The target is a DUF4219 domain-containing protein from Ananas comosus var. bracteatus, a relative of the cultivated pineapple. The sequence used here may be just one domain of it.

Target sequence: MALNRMIQPQLPKFTGKNFDYWSIQIKCLFSSQKLWDIVKDGFKDVTDSEFEILTAAKKEALKDCRKKDRKALFFLYQAVDEAIFERLSNAKIAKEAWDMLERVIEVQIK

The starting design, a minibinder of 77 residues: QRYRFSDRRFELFLEIVEDDDTSIGEIEMLLAQFLFRIGGPERSEELIEFFQENIRDFPGGNPRRIIRFFFYKLRRQ

Predicted structure:
Amino acid sequence: MALNRMIQPQLPKFTGKNFDYWSIQIKCLFSSQKLWDIVKDGFKDVTDSEFEILTAAKKEALKDCRKKDRKALFFLYQAVDEAIFERLSNAKIAKEAWDMLERVIEVQIK
Amino acid sequence: QRYRFSDRRFELFLEIVEDDDTSIGEIEMLLAQFLFRIGGPERSEELIEFFQENIRDFPGGNPRRIIRFFFYKLRRQ
């Protein structure tokens, strides 16, 4: 494993201040990883029984959405402090966590 | 004990790295981000070196198994 090839983690940490600046930085990360669309638009997930009746092509597309979503959610959770994380931790998909974060900021306008 | 990290973040991390379609490069990137979060700027190099020592003890081993074993040990400290 080449862990030292990662230049110091460059994830900005949101602490409840300067959301506009932080969000620009995190959106750049999501775009560079091809994740911003899944965060911005979300995706429609299905139950296990609904998944089983999908065509092979639709199963593959949904698996890709789920994979991108899990990765985006991971990065988002790493980019916020513990207090903010606790408020987002019940999100089921990355879009939900992002929307919760925006609502948190609207309520906490100084 | 010595390194605190939430079960929610850890379960999400494991879900991603244990997916068969997750490449070794992705696993390495995600692991580095997670270690830096739990160790911070002061302890992440120490954590990375500790993990690399565990790789050396399991030559040719499955990276996913090495990761599980490492975090199992880390939590028991």
């Amino acid at each position: 494993m080449a862990l030292n090839r990662m230049i110091q983690p460059q994830l900005p940490k949101f602490t409840g201040k300067n959301f506009d600046y932080w969000s620009i930085q995190i959106k750049c990360l999501f775009s560079s990883q091809k994740l911003w669309d899944i965060v911005k638009d979300g995706f429609k997930d299905v139950t296990d029984s609904e998944f089983e009746i999908l065509t092979a092509a639709k199963k593959e597309a949904l698996k890709d959405c789920r994979k991108k979503d899990r990765k985006a959610l991971f990065f988002l959770y790493q980019a916020v402090d513990e207090a903010i994380f606790e408020r987002l931790s019940n999100a089921k998909i990355a879009k939900e966590a992002w929307d919760m974060l925006e609502r948190v900021i609207e309520v906490q306008i100084k | 004990q010595r390194y605190r990290f939430s079960d929610r973040r850890f379960e999400l991390f494991l879900e991603i790295v244990e997916d068969d379609d997750t490449s070794i490069g992705e696993i390495e990137m995600l692991l580095a981000q997670f270690l830096f979060r739990i160790g911070g700027p002061e302890r992440s190099e120490e954590l990375i070196e500790f993990f690399q020592e565990n790789i050396r003890d399991f030559p040719g081993g499955n990276p996913r198994r090495i990761i599980r074993f490492f975090f199992y040990k880390l939590r028991r400290q």

The site has two parts. A helical face of the target presents the aromatic residues F74, F75, Y77 and F85 among charged and polar ones such as R70, K71, Q78 and E82. The other part is the target's N-terminal loop, from M1 to K13. The binder's first two helices lie against the helical face, while helices 2, 3 and 4 meet the loop.

All structures and effects described here are computed by a prediction model, and none is measured. Each candidate is made from, and compared with, the best design so far, called the template. Mutations are always in the binder.

## Candidate 1: I48→F

I48, in helix 3, rests against L3 in the target's N-terminal loop. With phenylalanine in its place, predicted binding is essentially unchanged, and the template stays. The ring meets the same leucine, so the extra bulk seems to be tolerated without adding anything useful.

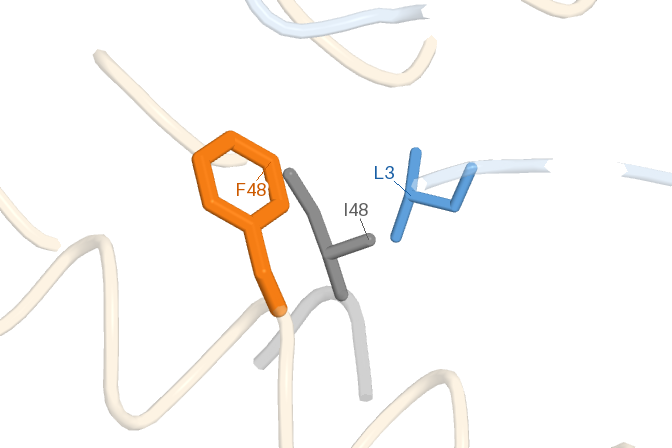
I48→F beside the target's L3, with the old side chain gray, the new one orange and target residues blue, as in all the close-ups. These views use one predicted model apiece and draw its polar contacts as dashes; the description keeps to bonds found in a majority of the models.

## Candidate 2: L35→V, R37→K, I55→L

In helix 2, L35 grazes the target's L3, while R37 forms a salt bridge with the target's E82 and hydrogen bonds to the backbone of its Q78 and V80. I55, in helix 3, touches the target's M1.

The candidate ranks worse. K37 keeps the backbone bonds but loses the salt bridge, and neither V35 nor L55 holds a steady contact. Lysine's shorter reach may matter, though the weakened packing against the loop could contribute too.

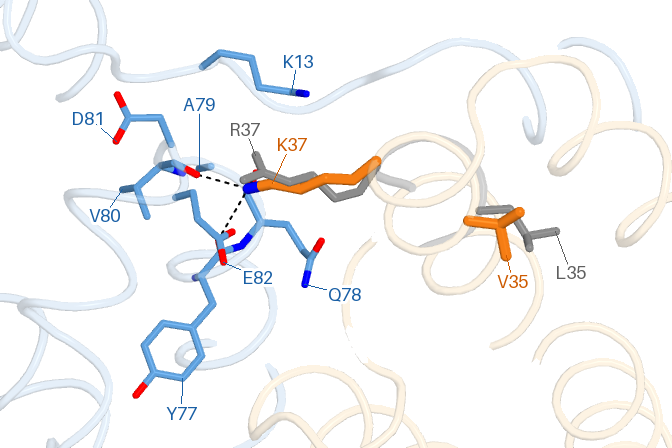
R37→K and L35→V, with target residues including K13, Q78, V80 and E82.

## Candidate 3: R9→T, L30→I, F51→E

R9, in helix 1, lies against the target's Y77 and F85 and pairs with its E82. L30, in helix 2, contacts the target's K71, F74 and F75, and F51, in helix 3, covers its M1 and L3.

Predicted binding is far weaker, and the model cannot place the binder reliably. Threonine lacks arginine's charge and length, and glutamate puts a charge into a hydrophobic contact. Either could be costly, but their effects cannot be separated from that of L30→I.

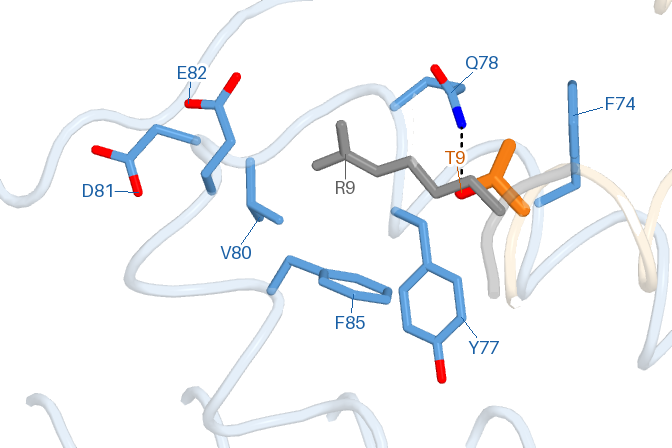
R9→T, with target residues including Y77, E82 and F85.

## Candidate 4: R8→N, R37→D, I48→D

R8, in helix 1, leans on the target's Y77 and F85 and hydrogen bonds to the backbone of its S89 and A91. R37 pairs with the target's E82, and I48 touches its L3.

These mutations are predicted to diminish binding sharply, leaving no trustworthy model of the complex. Plausibly, D37 repels the glutamate that arginine attracted, D48 makes a poor neighbor for leucine, and N8 is too short for its predecessor's contacts.

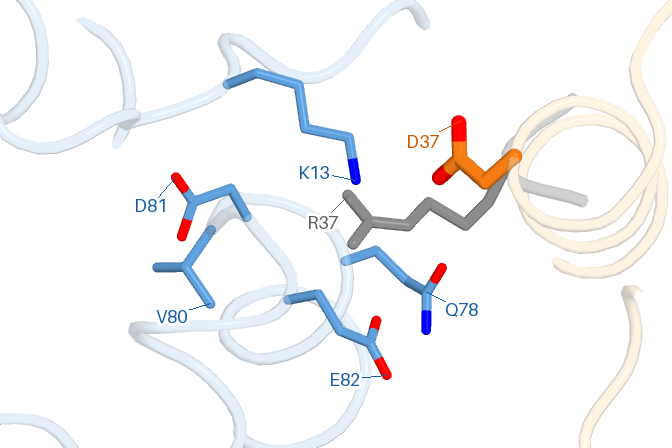
R37→D, with the target's K13, Q78, V80, D81 and E82.

## Candidate 5: Q33→I

Q33 sits in helix 2, where its polar side chain lies against two hydrophobic target residues, L11 and F74. Isoleucine here is predicted to boost binding greatly, and this candidate becomes the template.

I33 packs against the target's F74, F75 and Q78, and the binder's R37 gains a hydrogen bond to that Q78. The likely explanation is that burying glutamine's amide carries a cost in lost hydration, whereas a branched hydrocarbon is well suited to the two aromatic rings.

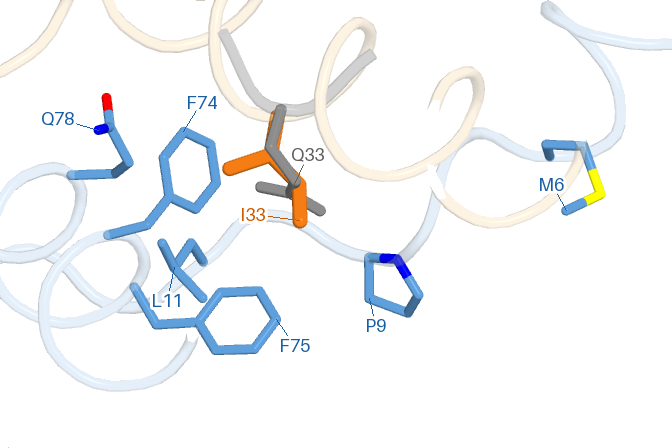
Q33→I, with the target's M6, P9, L11, F74, F75 and Q78.

## Candidate 6: R9→W, E26→Q, M29→K

R9 still contacts the target's Y77, E82 and F85. In helix 2, E26 forms a salt bridge with the target's K71, and M29 rests on its F75.

Predicted affinity decreases steeply, and no binding position emerges with confidence. The mutations remove both residues' capacity for salt bridges and put a charge where methionine met a ring. Which of these matters most is unresolved.

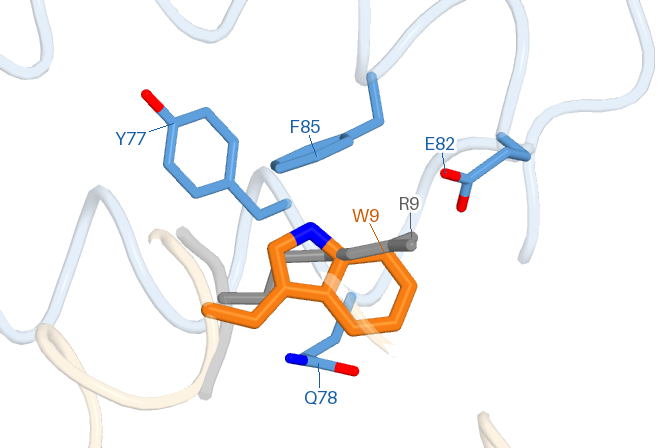
R9→W, with the target's Y77, Q78, E82 and F85.

## Candidate 7: R9→K

This mutation keeps the positive charge at position 9, where arginine pairs with the target's E82 and lies against its Y77 and F85. The candidate is predicted to bind more weakly.

K9 retains the E82 and F85 contacts, though in this model it leaves Y77. Charge alone appears insufficient: arginine's flat guanidinium group may fit among aromatic rings better than lysine's small amino group.

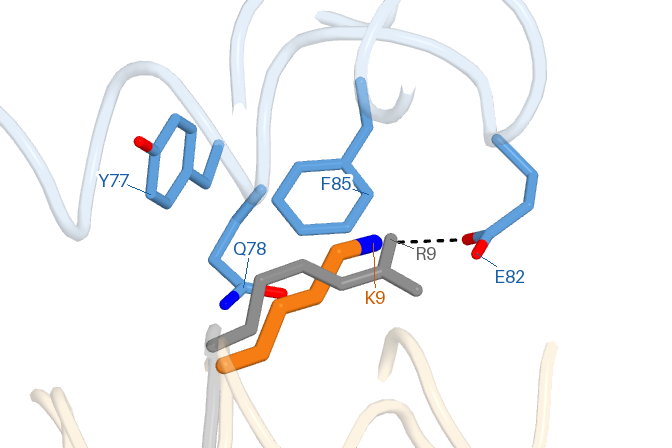
R9→K, with the target's Y77, Q78, E82 and F85.

## Candidate 8: D7→S, E26→K, E28→D

D7, in the loop before helix 1, touches the target's F85. E26 pairs with the target's K71, and E28, also in helix 2, contacts its M1.

The candidate ranks far worse, with its placement on the target uncertain. K26 would face another lysine, so repulsion is a reasonable suspect, but shortening the side chains at 7 and 28 may also contribute.

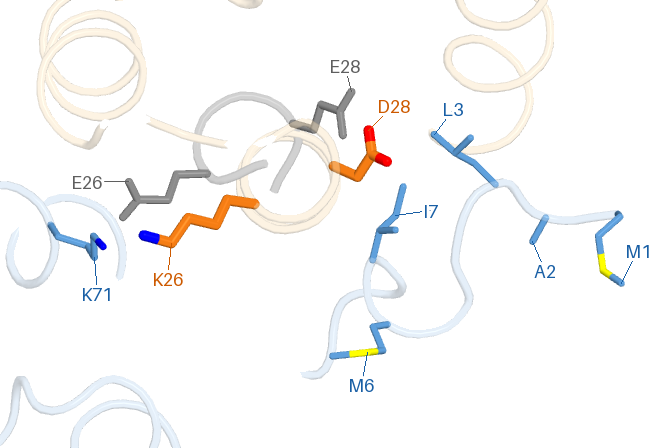
E28→D and E26→K, with target residues including M1, L3 and K71.

## Candidate 9: R37→Y

In the template, R37 packs against and hydrogen bonds to the target's Q78 while pairing with its E82. With tyrosine, predicted binding is weaker. Y37 only brushes those two residues, which suggests that this polar patch prefers a long, flexible, positive side chain to a neutral ring.

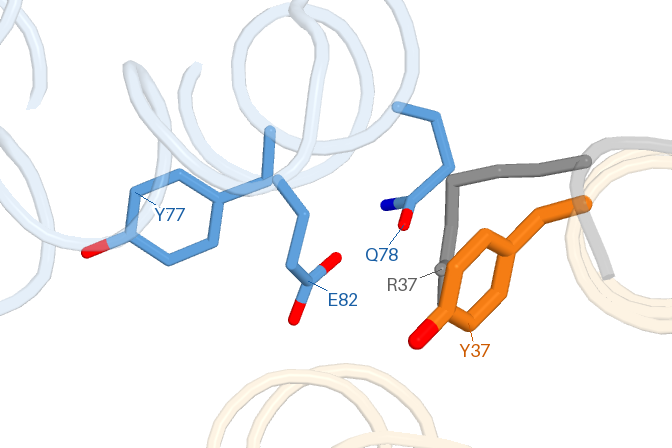
R37→Y, with the target's Y77, Q78 and E82.

## Candidate 10: L12→D, F13→Y, L30→I

L12, in helix 1, nestles among the target's R70, L73, F74 and Y77. Its neighbor F13 touches the target's F74, and L30 now meets its F74 and F75.

Together the mutations are predicted to diminish binding severely, and the model finds no dependable arrangement. Burying aspartate in a largely hydrophobic pocket is a likely cause, although all three mutations disturb the packing around the target's F74.

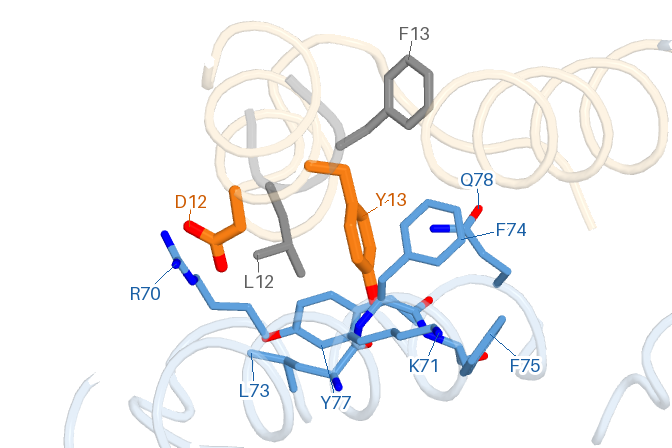
L12→D and F13→Y, laid onto the earlier design's pose, with target residues including R70, L73, F74 and Y77.

## Candidate 11: D7→M, R8→P, R9→K

D7 touches the target's F85, R8 hydrogen bonds to the backbone of its S89 and A91, and R9 contacts its Y77, E82 and F85.

Predicted affinity decreases. M7 finds no steady partner, and P8, unable to donate hydrogen bonds, merely skims the target's F85. K9 keeps all of arginine's partners this time, so losing Y77 cannot be a general explanation for lysine's showing.

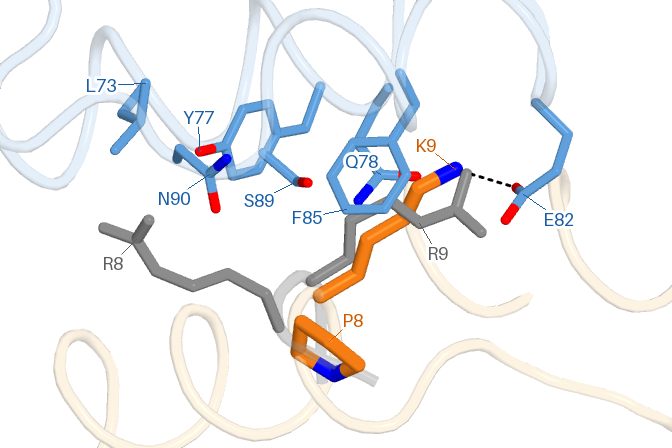
R9→K and R8→P, with target residues including Y77, E82, F85 and S89.

## Candidate 12: I16→L, L30→Y, F36→T

I16, in helix 1, lies against the target's R70 and F74, and L30 against its F74 and F75. F36, in helix 2, has no steady target contact in the template.

This candidate is predicted to bind more tightly and becomes the template, carrying all three mutations along with I33. L16 adds the target's K71 to its partners, Y30 packs on the target's K71 and F74, and T36 just reaches its Q8. Better coverage of the lysine's hydrocarbon stem may help, but no single mutation can be credited.

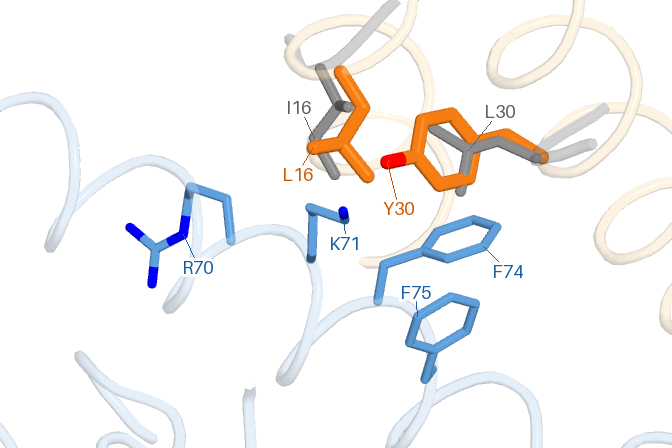
I16→L and L30→Y, with the target's R70, K71, F74 and F75.

## Candidate 13: F5→R, R9→K, N62→L

F5 and N62 lie in binder loops without steady target contacts, while R9 holds its place by the target's Y77, E82 and F85.

Predicted binding is much weaker. The binder shifts, R5 grazes the target's E86, and L62 remains out of contact. K9 still pairs with the target's E82, but R37 no longer does. The drop exceeds that of R9→K alone on the previous template, so the loop mutations may act indirectly.

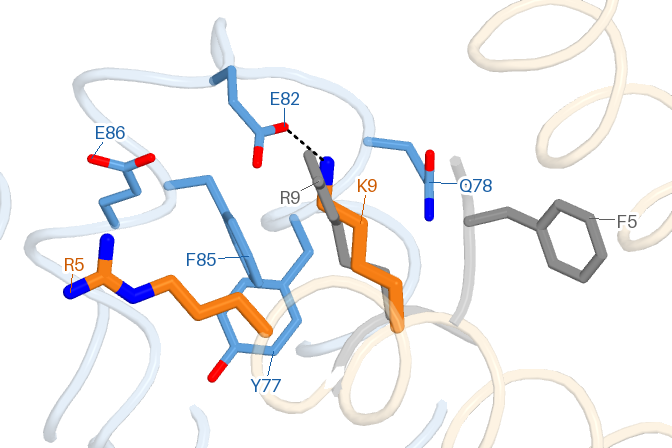
R9→K and F5→R, with the target's Y77, Q78, E82, F85 and E86.

## Candidate 14: L12→V

L12 now packs among the target's R70, L73 and Y77. With valine, one carbon smaller, the candidate ranks far worse.

V12 touches the target's L73, F74 and Y77 but no longer its R70, and the binder's R37 loses its salt bridge. Valine probably fills the pocket less well, and its branching close to the backbone is less favorable in a helix.

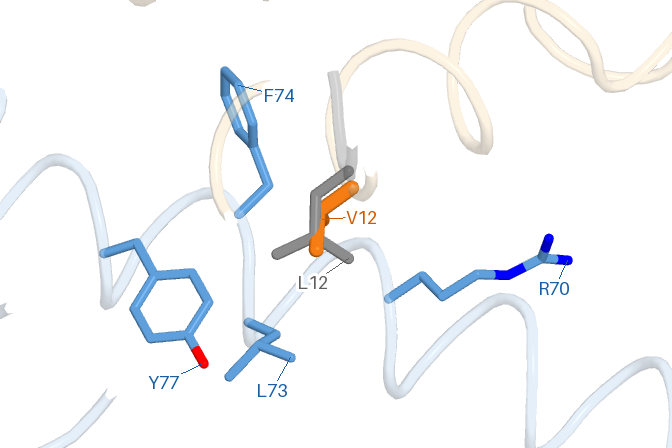
L12→V, with the target's R70, L73, F74 and Y77.

## Candidate 15: F34→N

F34, in helix 2, makes only glancing contact with the target's F74 and Q78. Asparagine here is predicted to diminish binding greatly.

N34 scarcely reaches the target's Q78, and the binder shifts: F13, R37 and I48 lose contacts with the target's F74, E82 and M6, respectively. Such scattered losses suggest that the phenylalanine supports the binder's own packing and keeps its contact residues in position.

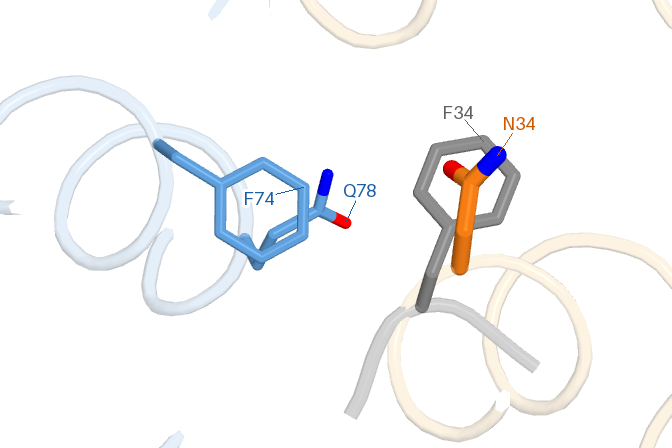
F34→N, with the target's F74 and Q78.

## Candidate 16: R2→A, R8→P, A32→S

R2, near the binder's N-terminus, has no steady partner. R8 now rests on the target's Y77, close to its like-charged R70, and A32, in helix 2, lightly touches the target's M6 and I7.

Predicted affinity decreases substantially. A2 stays out of contact, P8 meets the target's F85, and S32 brushes its I7. The binder moves, and I48 and F51 lose their packing on the target's loop. Proline may alter the start of helix 1, while serine may be too polar for its surroundings.

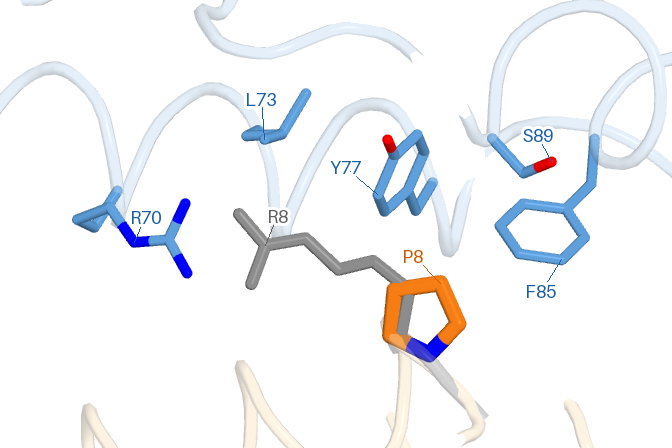
R8→P, with the target's R70, L73, Y77, F85 and S89.

## Candidate 17: R8→P, R9→K, T22→I

R8 and R9 both lie against the target's Y77, with R9 also reaching its E82 and F85. T22, in the loop after helix 1, grazes the target's K67.

The candidate is predicted to bind far more weakly. P8 packs on the target's F85, K9 keeps arginine's partners, and I22 has none. R37 loses its salt bridge with the target's E82, so part of the cost may arise away from the mutated positions.

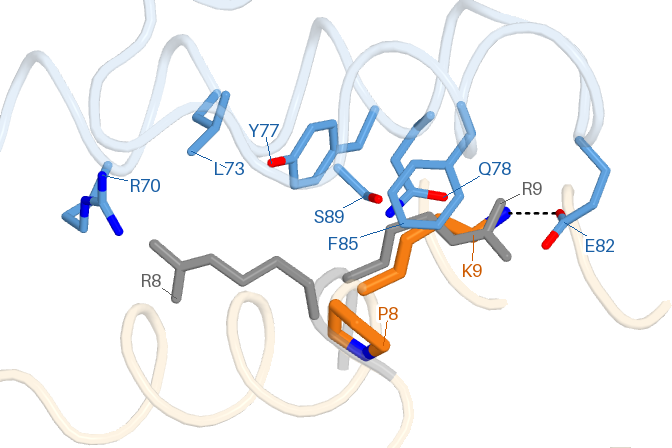
R9→K and R8→P, with target residues including R70, Y77, E82 and F85.

## Candidate 18: E26→Q

E26 forms a salt bridge with the target's K71, and glutamine offers a similar shape without the charge. The candidate ranks about the same, so the template is kept.

Q26 hardly touches the lysine, implying that the bridge contributes little, as is common for ion pairs open to water. It also makes E26→Q an unlikely main cause of candidate 6's decline.

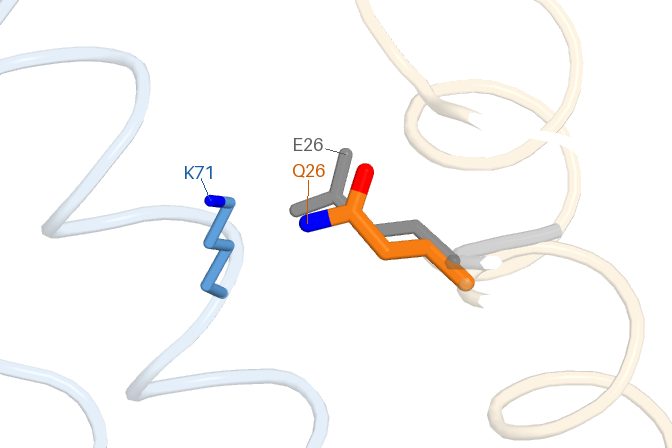
E26→Q beside the target's K71.

## Candidate 19: D19→N

D19, in the loop after helix 1, makes only slight contact with the target's K67. With asparagine, predicted binding is far weaker.

N19 has no steady partner, and the binder's R8 leaves the target's Y77, although salt bridges appear elsewhere. These contacts do not explain so large a drop. Aspartate might stabilize the loop or provide longer-range attraction to the target's positive residues.

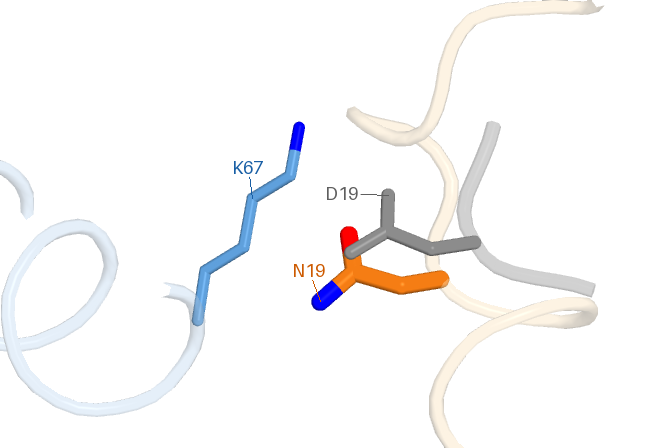
D19→N beside the target's K67.

## The overall best

Candidate 12 is the best design, carrying I16→L, L30→Y, Q33→I and F36→T. It ranks far better than the start, and its interface is predicted with confidence.

Final sequence: QRYRFSDRRFELFLELVEDDDTSIGEIEMYLAIFLTRIGGPERSEELIEFFQENIRDFPGGNPRRIIRFFFYKLRRQ

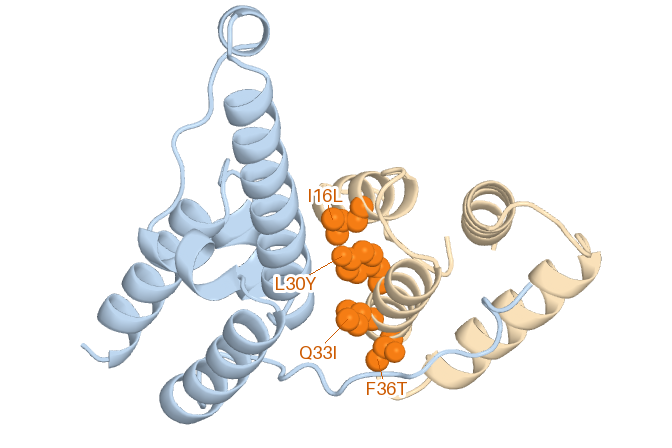
The whole final complex, with the target pale blue, the binder pale orange and the side chains that differ from the start as orange spheres.

## What this target wants

The predictions favor a hydrophobic center over the target's L73, F74, F75 and Y77. The clearest evidence is for isoleucine at binder position 33 and leucine at 12. The binder's F13, L16, M29 and Y30 complete this patch, though their individual contributions are untested. Its L31, I48, F51, I55 and P63 provide nonpolar packing for the target's N-terminal loop, and position 48 also accepts phenylalanine.

Near the target's E82, the predictions favor arginine at binder positions 9 and 37, since every candidate replacing either ranks worse. The negative charge at 26 appears dispensable, whereas F34 and D19 are worth keeping despite their slight contact with the target.

The predictions argue against shrinking L12, returning to glutamine at 33, or putting asparagine at 19 or 34. Proline at 8 and new charges in the hydrophobic contacts also look unfavorable, although these appear only alongside other mutations.